**Supplementary Note: Mutational analysis of a nanobody modelled against the N-terminal domain of DjlA**

The target was the N-terminal domain of the co-chaperone DjlA, and the binder was a nanobody. Structures and outcomes alike were computed: a structure prediction model's score for the interface, not a laboratory assay, decided how each mutant was labelled. Both chains are numbered sequentially from their first residue.

Target sequence: MQLSATDALVHVMVMAAVSDKDVTDREMDRFAALISRWPVFENFDIGRLPEVASSCVETVNKAGLDALLDQIAQTLEPRLQETAYAIAVEIATVDLTLNQEELRMLEMIRDAFSIDRLTTAAIETSARIRHRRL

Starting binder sequence: QVQLVESGGGLVQAGGSLRLSCAASGRTFGSGFMGWFRQAPGKEREFVAVVFVSSGITDYAHSVKGRFTISRDNAKNTVYLQMNSLKPEDTAVYYCAVFRLRKRLRVDYYWGQGTQVTVSS

Here is the predicted structure of the unmutated complex.
Amino acid sequence: MQLSATDALVHVMVMAAVSDKDVTDREMDRFAALISRWPVFENFDIGRLPEVASSCVETVNKAGLDALLDQIAQTLEPRLQETAYAIAVEIATVDLTLNQEELRMLEMIRDAFSIDRLTTAAIETSARIRHRRL
Amino acid sequence: QVQLVESGGGLVQAGGSLRLSCAASGRTFGSGFMGWFRQAPGKEREFVAVVFVSSGITDYAHSVKGRFTISRDNAKNTVYLQMNSLKPEDTAVYYCAVFRLRKRLRVDYYWGQGTQVTVSS
Repeated sequence: MQLSATDALVHVMVMAAVSDKDVTDREMDRFAALISRWPVFENFDIGRLPEVASSCVETVNKAGLDALLDQIAQTLEPRLQETAYAIAVEIATVDLTLNQEELRMLEMIRDAFSIDRLTTAAIETSARIRHRRL
Repeated sequence: QVQLVESGGGLVQAGGSLRLSCAASGRTFGSGFMGWFRQAPGKEREFVAVVFVSSGITDYAHSVKGRFTISRDNAKNTVYLQMNSLKPEDTAVYYCAVFRLRKRLRVDYYWGQGTQVTVSS
């Protein structure tokens, strides 16, 4: 399966949102914010989101999460792998408490991508600081 | 199972206005979006407008920004498309859609039957 860089980033976003429970309103709010505001999505047609999300699901069901992550890692330049991880963290930190599925997903993404440890730590710390409540 | 029923289409002169409605029945749409797409004769279906259900964040195709407004009535589970300053190029079948991302990477994507909008010059 061939992915564009933008579609690969959407796949990461979808993967980061899902767990054994239905996607929450706050997670979908974070989807909307990312797609509307982040430069990597400037030219993404939001009308394609259902198609791309369905393709993500199909790939995971047929080939597994590890295979999809390897394909994404091959698709994305290292600088965009950093952006992909930032996207995953934004989605995973929506409730300020990471469950075990979210933690495992973030670990799998870090393992699949070539991002130095200081950069992943900075991304995680920035998300925690920016989403604090009073 | 979700059913979507569009209404409000019709014939209107250029410069006029129409308001489309889409009523959704069935289970709630707490996490997802509701939106409008359109398909003109001989063209592919294209995105028009979307509202994310929980946040109320909206987005529009460039061709309709400033002329069309999407809104939602949570109590009635209904989305509206106010179309102003209509042009002949807006002539199309307008489809309501609902998208929801489910647990375990499942996707719900539902379409209405469509309502014809015709803009005469």

In the starting model, the binder's three CDRs lay across the target's helices and an acidic loop. Binder F33, F52, F99 and Y109 covered a greasy patch that included target I46, L49 and P50. In CDR3, L101 and L105 entered a second hydrophobic area around target V14 and V18, while R102, K103 and R104 faced target D20 and D22. S31, S54 and S55 bonded near target V23, D25 and D29. Each mutant was compared with the reference, the best design so far, and replaced it only if binding was predicted to improve.

1. The first mutant carried R102W, in CDR3, and was predicted to leave binding essentially unchanged, so the starting design remained the reference. R102 had formed a salt bridge with target D22; W102 only grazed target V18. Two neighbouring hydrogen bonds, from K103 to target D22 and from R104 to target S19, also disappeared. The contacts do not show what offset these losses.

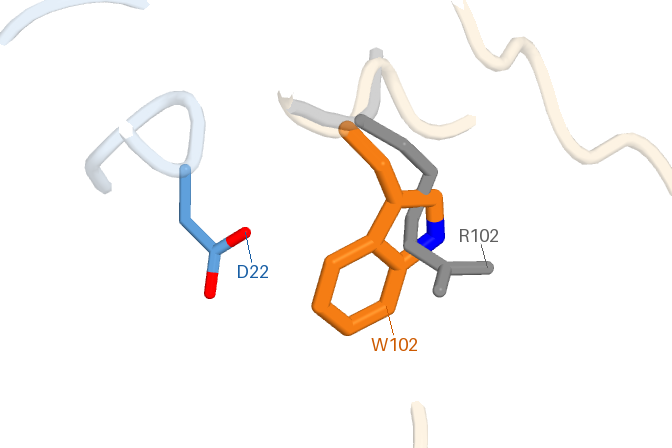
Close-up of R102W with target D22; the old side chain is gray, the new one orange and the target residue blue. Each close-up shows one of several predicted models, with close polar atoms joined by dashes; the description keeps to bonds found in a majority of the models.

2. With the mutation F33W, in CDR1, the modelled interface improved, and W33 was carried into the reference. F33 had packed on target L49 and P50, whereas W33 was recorded against P50 alone. The broader aromatic surface of tryptophan probably suits this proline, although the contact list itself became no longer.

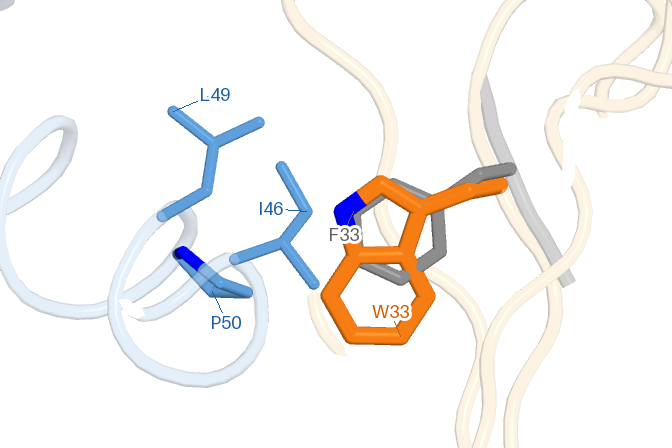
Close-up of F33W with target I46, L49 and P50.

3. The mutant F52Y/S54R/F99S/R100K was predicted to impair binding severely, and the reference was kept. F52 in CDR2 had packed on target M28, A32 and I46, and F99 in CDR3 on target L49, P50 and A53. S54 had bonded to target D29, and R100 had paired with target D22. The model settled on no reliable placement for the mutant, so its new contacts cannot be read. Replacing F99 with small, polar serine may have contributed, but the four mutations were not separated.

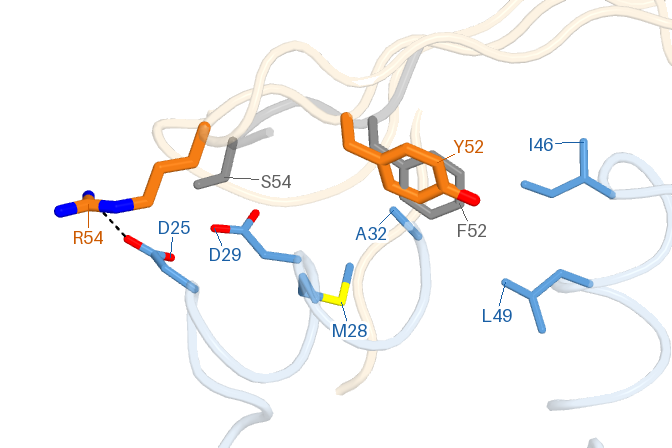
Close-up of F52Y and S54R with target D25, M28, D29, A32, I46 and L49.

4. G32A/S54A/R100N/V107M was predicted to diminish binding greatly, leaving the reference in place. A32 made no lasting contact. A54 stayed against target D25 but lost the hydrogen bond to D29, which S55 partly replaced with one of its own. M107 reached target P50 and S54 as well as A53, yet F99 lost L49. Uncharged N100 could not keep the salt bridge of R100 with target D22, a likely cost, though its share is unknown.

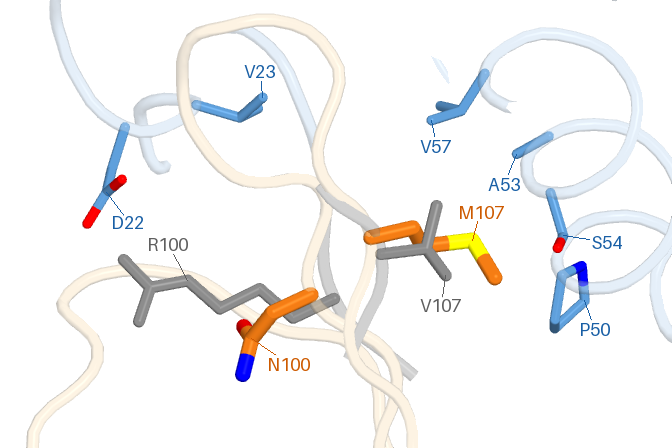
Close-up of V107M and R100N with target D22, V23, P50, A53, S54 and V57.

5. For F52N/F99Y/R100V/Y109Q, the modelled interface deteriorated sharply, and the reference stood. The mutations touched both aromatic anchors, F52 and F99, as well as the R100 salt bridge and Y109, which had packed on target P50. No dependable pose emerged, so individual contacts cannot be compared. Polar asparagine and glutamine are probably poor substitutes for aromatic rings on this greasy patch, but the blame cannot be divided.

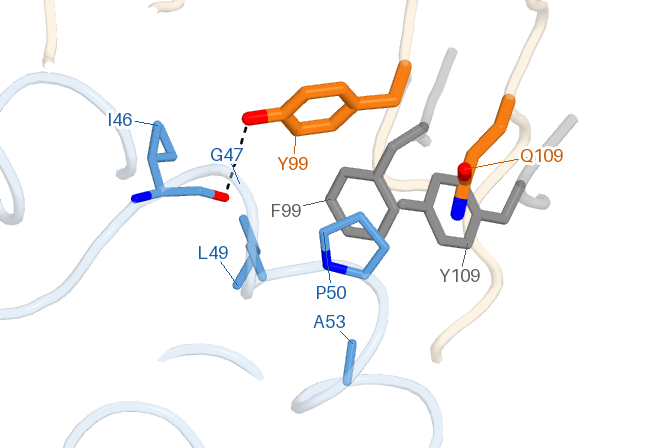
Close-up of F99Y and Y109Q with target I46, G47, L49, P50 and A53.

6. The mutant G30R/W33Y/F52M/K103Q was also predicted to impair binding by a wide margin, and was not adopted. R30 touched target D25 as lightly as G30 had. Y33 packed on target L49 and P50, but M52 retained only A32 of the three residues F52 had covered. Q103 stayed beside target D20, K21 and D22, exchanging a backbone hydrogen bond to D22 for a side-chain bond to the backbone of K21. Glutamine's lack of charge next to two aspartates may have mattered, among other changes.

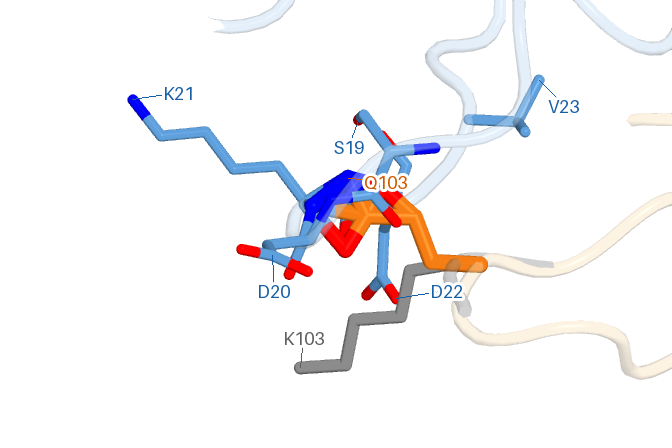
Close-up of K103Q with target S19, D20, K21, D22 and V23.

7. S31T/G32E/L101A/R104H was predicted to diminish binding strongly, so the reference did not change. Before mutation, S31 bonded to the backbone of target V23, L101 filled a pocket formed by target V14, V23 and F31, and R104 shared a backbone hydrogen bond with target S19. The mutant had no trustworthy pose. Alanine at 101 would fill far less of that pocket than leucine, a plausible but unisolated cause.

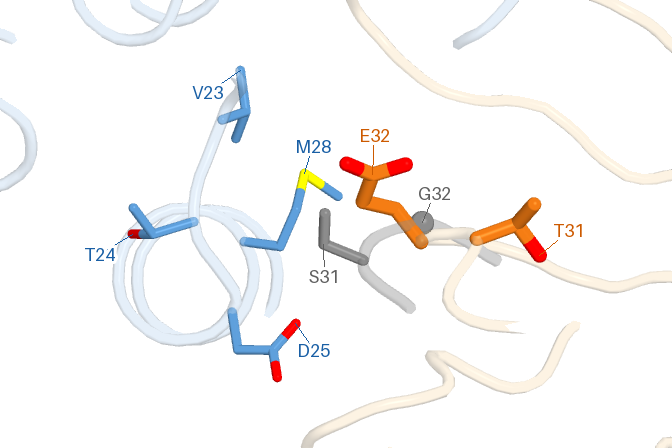
Close-up of S31T and G32E, laid onto the earlier design's pose, with target V23, T24, D25 and M28.

8. The single mutation L105W, in CDR3, was predicted to boost binding, and W105 joined W33 in the reference. L105 had packed on target V18, V57 and V60. W105 kept all three, added target M15 and L65, and its backbone bonded to target N61. Nearby, F52 gained target L49, while V107 moved from A53 to V57. The larger aromatic side chain probably covers more of this hydrophobic surface.

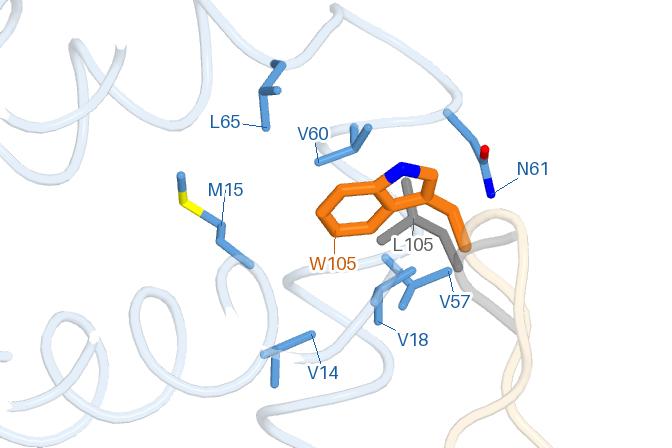
Close-up of L105W with target V14, M15, V18, V57, V60, N61 and L65.

9. K103W, also in CDR3, was predicted to impair binding, and K103 was retained. The lysine had lain against target D20, K21 and D22, with a backbone hydrogen bond to D22. W103 kept K21 and D22 but lost D20 and that bond, and R104 lost its bond to target S19. Tryptophan brings bulk but no positive charge, which probably suits this acidic loop less well.

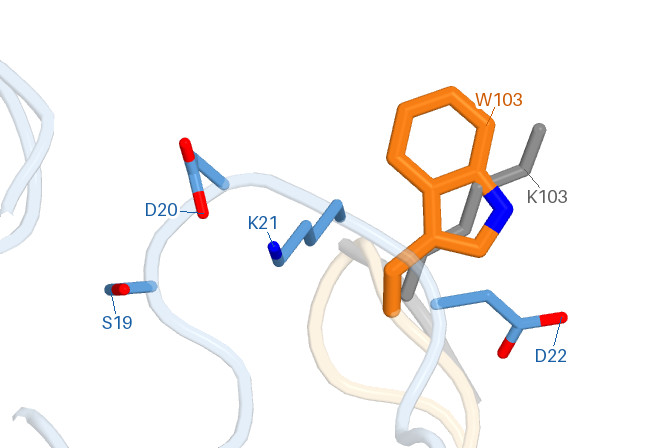
Close-up of K103W with target S19, D20, K21 and D22.

10. In the G30L/S54I/S55K/F99Y mutant, the modelled interface deteriorated, and none of the mutations was kept. L30 barely met target D25. I54 packed on target D25, R26 and D29, while K55 kept its backbone bond to D29 but not its packing there. Y99 gained hydrogen bonds to target S54 but lost L49, as did F52. Tyrosine's polar hydroxyl may fit the greasy patch less well than phenylalanine, though the joint change leaves this open.

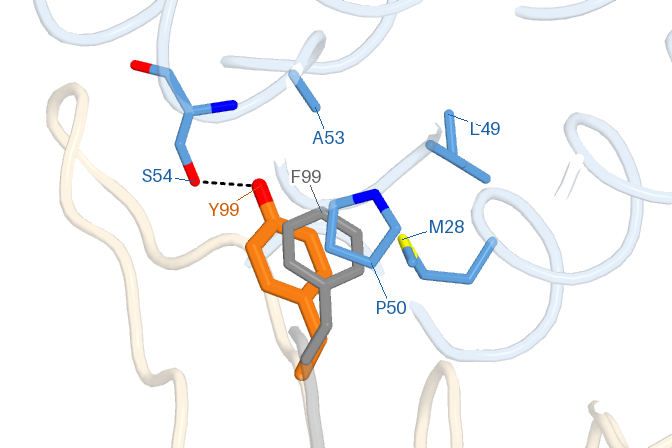
Close-up of F99Y with target M28, L49, P50, A53 and S54.

11. R102V was predicted to diminish binding, and R102 stayed. V102 merely brushed target V18 and V23, and the salt bridge to target D22 was gone. K103 formed a salt bridge to D22 instead, but lost its backbone bond there and its contact with D20. Loss of charge is an incomplete explanation, since R102W had cost the same salt bridge in the starting design without a predicted penalty.

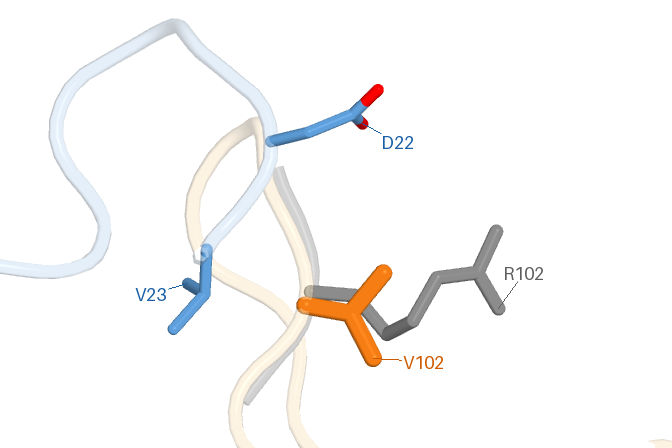
Close-up of R102V with target D22 and V23.

12. F52V, in CDR2, was predicted to impair binding, so F52 was retained. The phenylalanine had packed on target M28, A32, I46 and L49; V52 only skimmed M28, D29 and A32. W33 shifted onto M28, I46 and L49, giving up P50. Valine is probably too small to fill the space left by the aromatic ring.

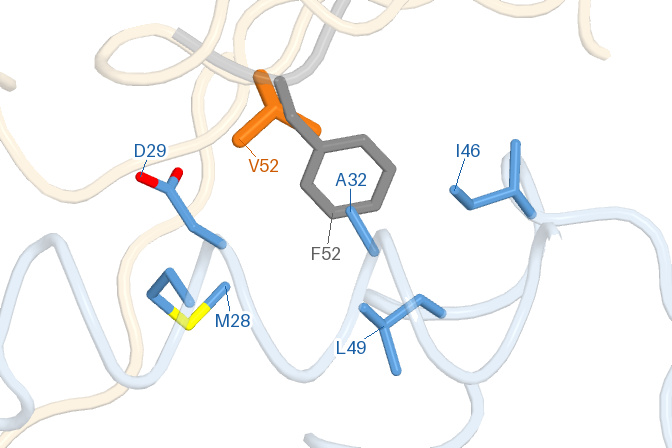
Close-up of F52V with target M28, D29, A32, I46 and L49.

13. With W105Y, the modelled interface deteriorated, and W105 remained. Y105 nevertheless kept every target contact of the tryptophan and added S19 and a backbone bond to V18. Losses lay elsewhere: S31 to target D25, F52 to L49, and L101 to V14. Tyrosine's smaller ring system may bury less surface, but the local contacts do not account for the result.

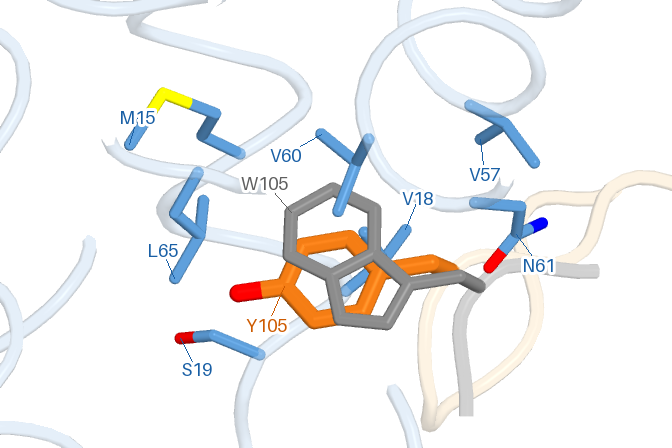
Close-up of W105Y with target M15, V18, S19, V57, V60, N61 and L65.

14. S31E, in CDR1, was predicted to make no real difference, and S31 stayed in the reference. E31 still packed on target D25 but placed a like charge beside it and lost the serine's backbone hydrogen bond. R102 gained packing on target D22. Such repulsion would be expected to cost something; what balanced it is unclear.

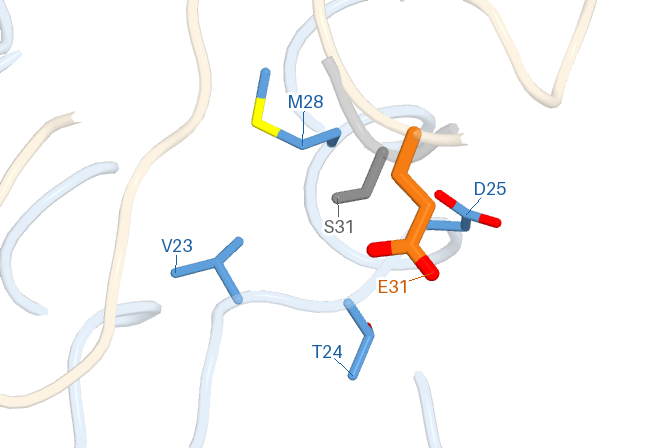
Close-up of S31E with target V23, T24, D25 and M28.

15. F29Y/V53T/S54G/Y109F was predicted to improve binding, and all four mutations entered the reference. Y29 barely reached target D22. T53 gained a side-chain hydrogen bond to target D25, where valine had made no lasting contact; G54 gave up the serine's bond to D29; and F109 still packed on P50. S31 now bonded to target V23 and T24. The new polar contact from T53 may have helped, but no mutation was tested alone.

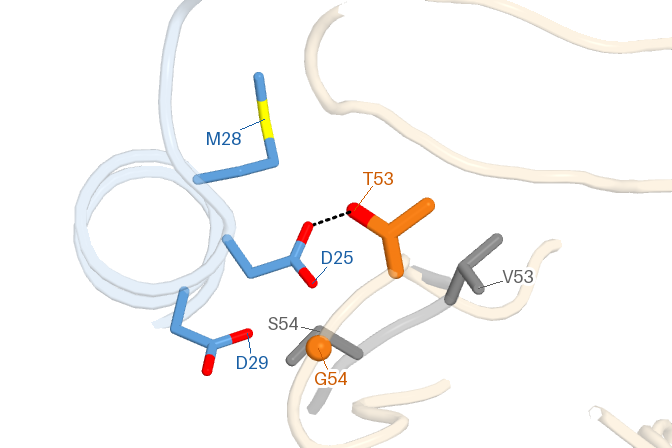
Close-up of S54G and V53T with target D25, M28 and D29.

16. The S31L/K103R/R104G/W105F mutant was predicted to impair binding severely and was rejected. R103 preserved the lysine's contacts, and F105 kept those of W105 while adding target M105. G104 moved its backbone bond from target S19 to V18. L31, however, barely touched target D25 and lost the serine's bonds to V23, T24 and D25. Leucine's side chain cannot form hydrogen bonds, a probable part of the loss, though the mutations were not separated.

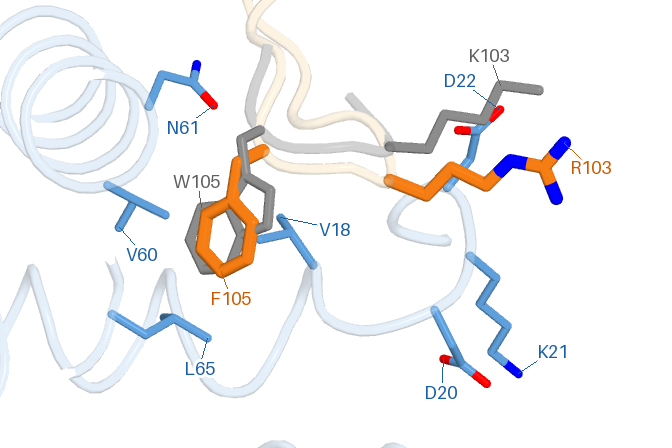
Close-up of W105F and K103R with target V18, D20, K21, D22, V60, N61 and L65.

The overall best design was therefore the mutant from paragraph 15, carrying F29Y/F33W/V53T/S54G/L105W/Y109F relative to the start, with a large predicted improvement in binding.

Final binder sequence: QVQLVESGGGLVQAGGSLRLSCAASGRTYGSGWMGWFRQAPGKEREFVAVVFTGSGITDYAHSVKGRFTISRDNAKNTVYLQMNSLKPEDTAVYYCAVFRLRKRWRVDFYWGQGTQVTVSS

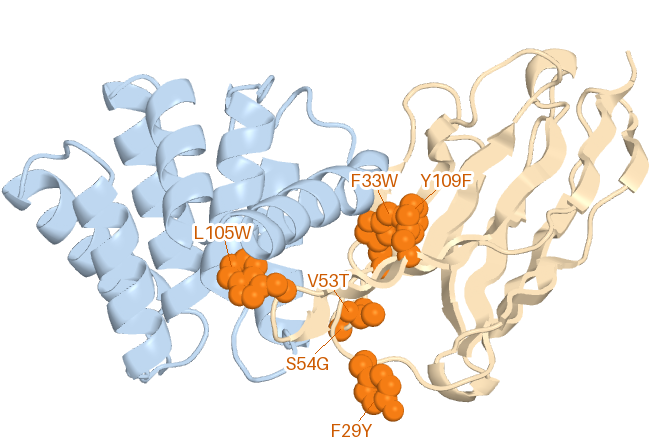
The whole final complex, with the target pale blue, the binder pale orange and the side chains that differ from the start shown as orange spheres.

**What this target wants from a binder**

The predictions favored broad aromatic side chains over the greasy helical surface. Tryptophan was preferred to phenylalanine at 33, and to leucine and tyrosine at 105. Phenylalanine at 52 outperformed valine, and every other replacement there fell within a losing combination. The same was true of F99, so keeping it is the cautious choice. At 109, phenylalanine was accepted within a favorable set. L101 appears to need its bulk, on weaker evidence.

Facing target D20 and D22, lysine at 103 was favored over tryptophan. Arginine at 102 was favored over valine, but its advantage over tryptophan was not apparent. R100 was changed only in losing groups. Near target V23 to D29, small polar residues fitted the best model: serine at 31, although glutamate was tolerated, and threonine at 53, with glycine at 54 accepted alongside it. The predictions advise against shrinking the aromatic anchors, placing polar side chains on the greasy patch, or removing positive charge beside the acidic loop without testing each change alone.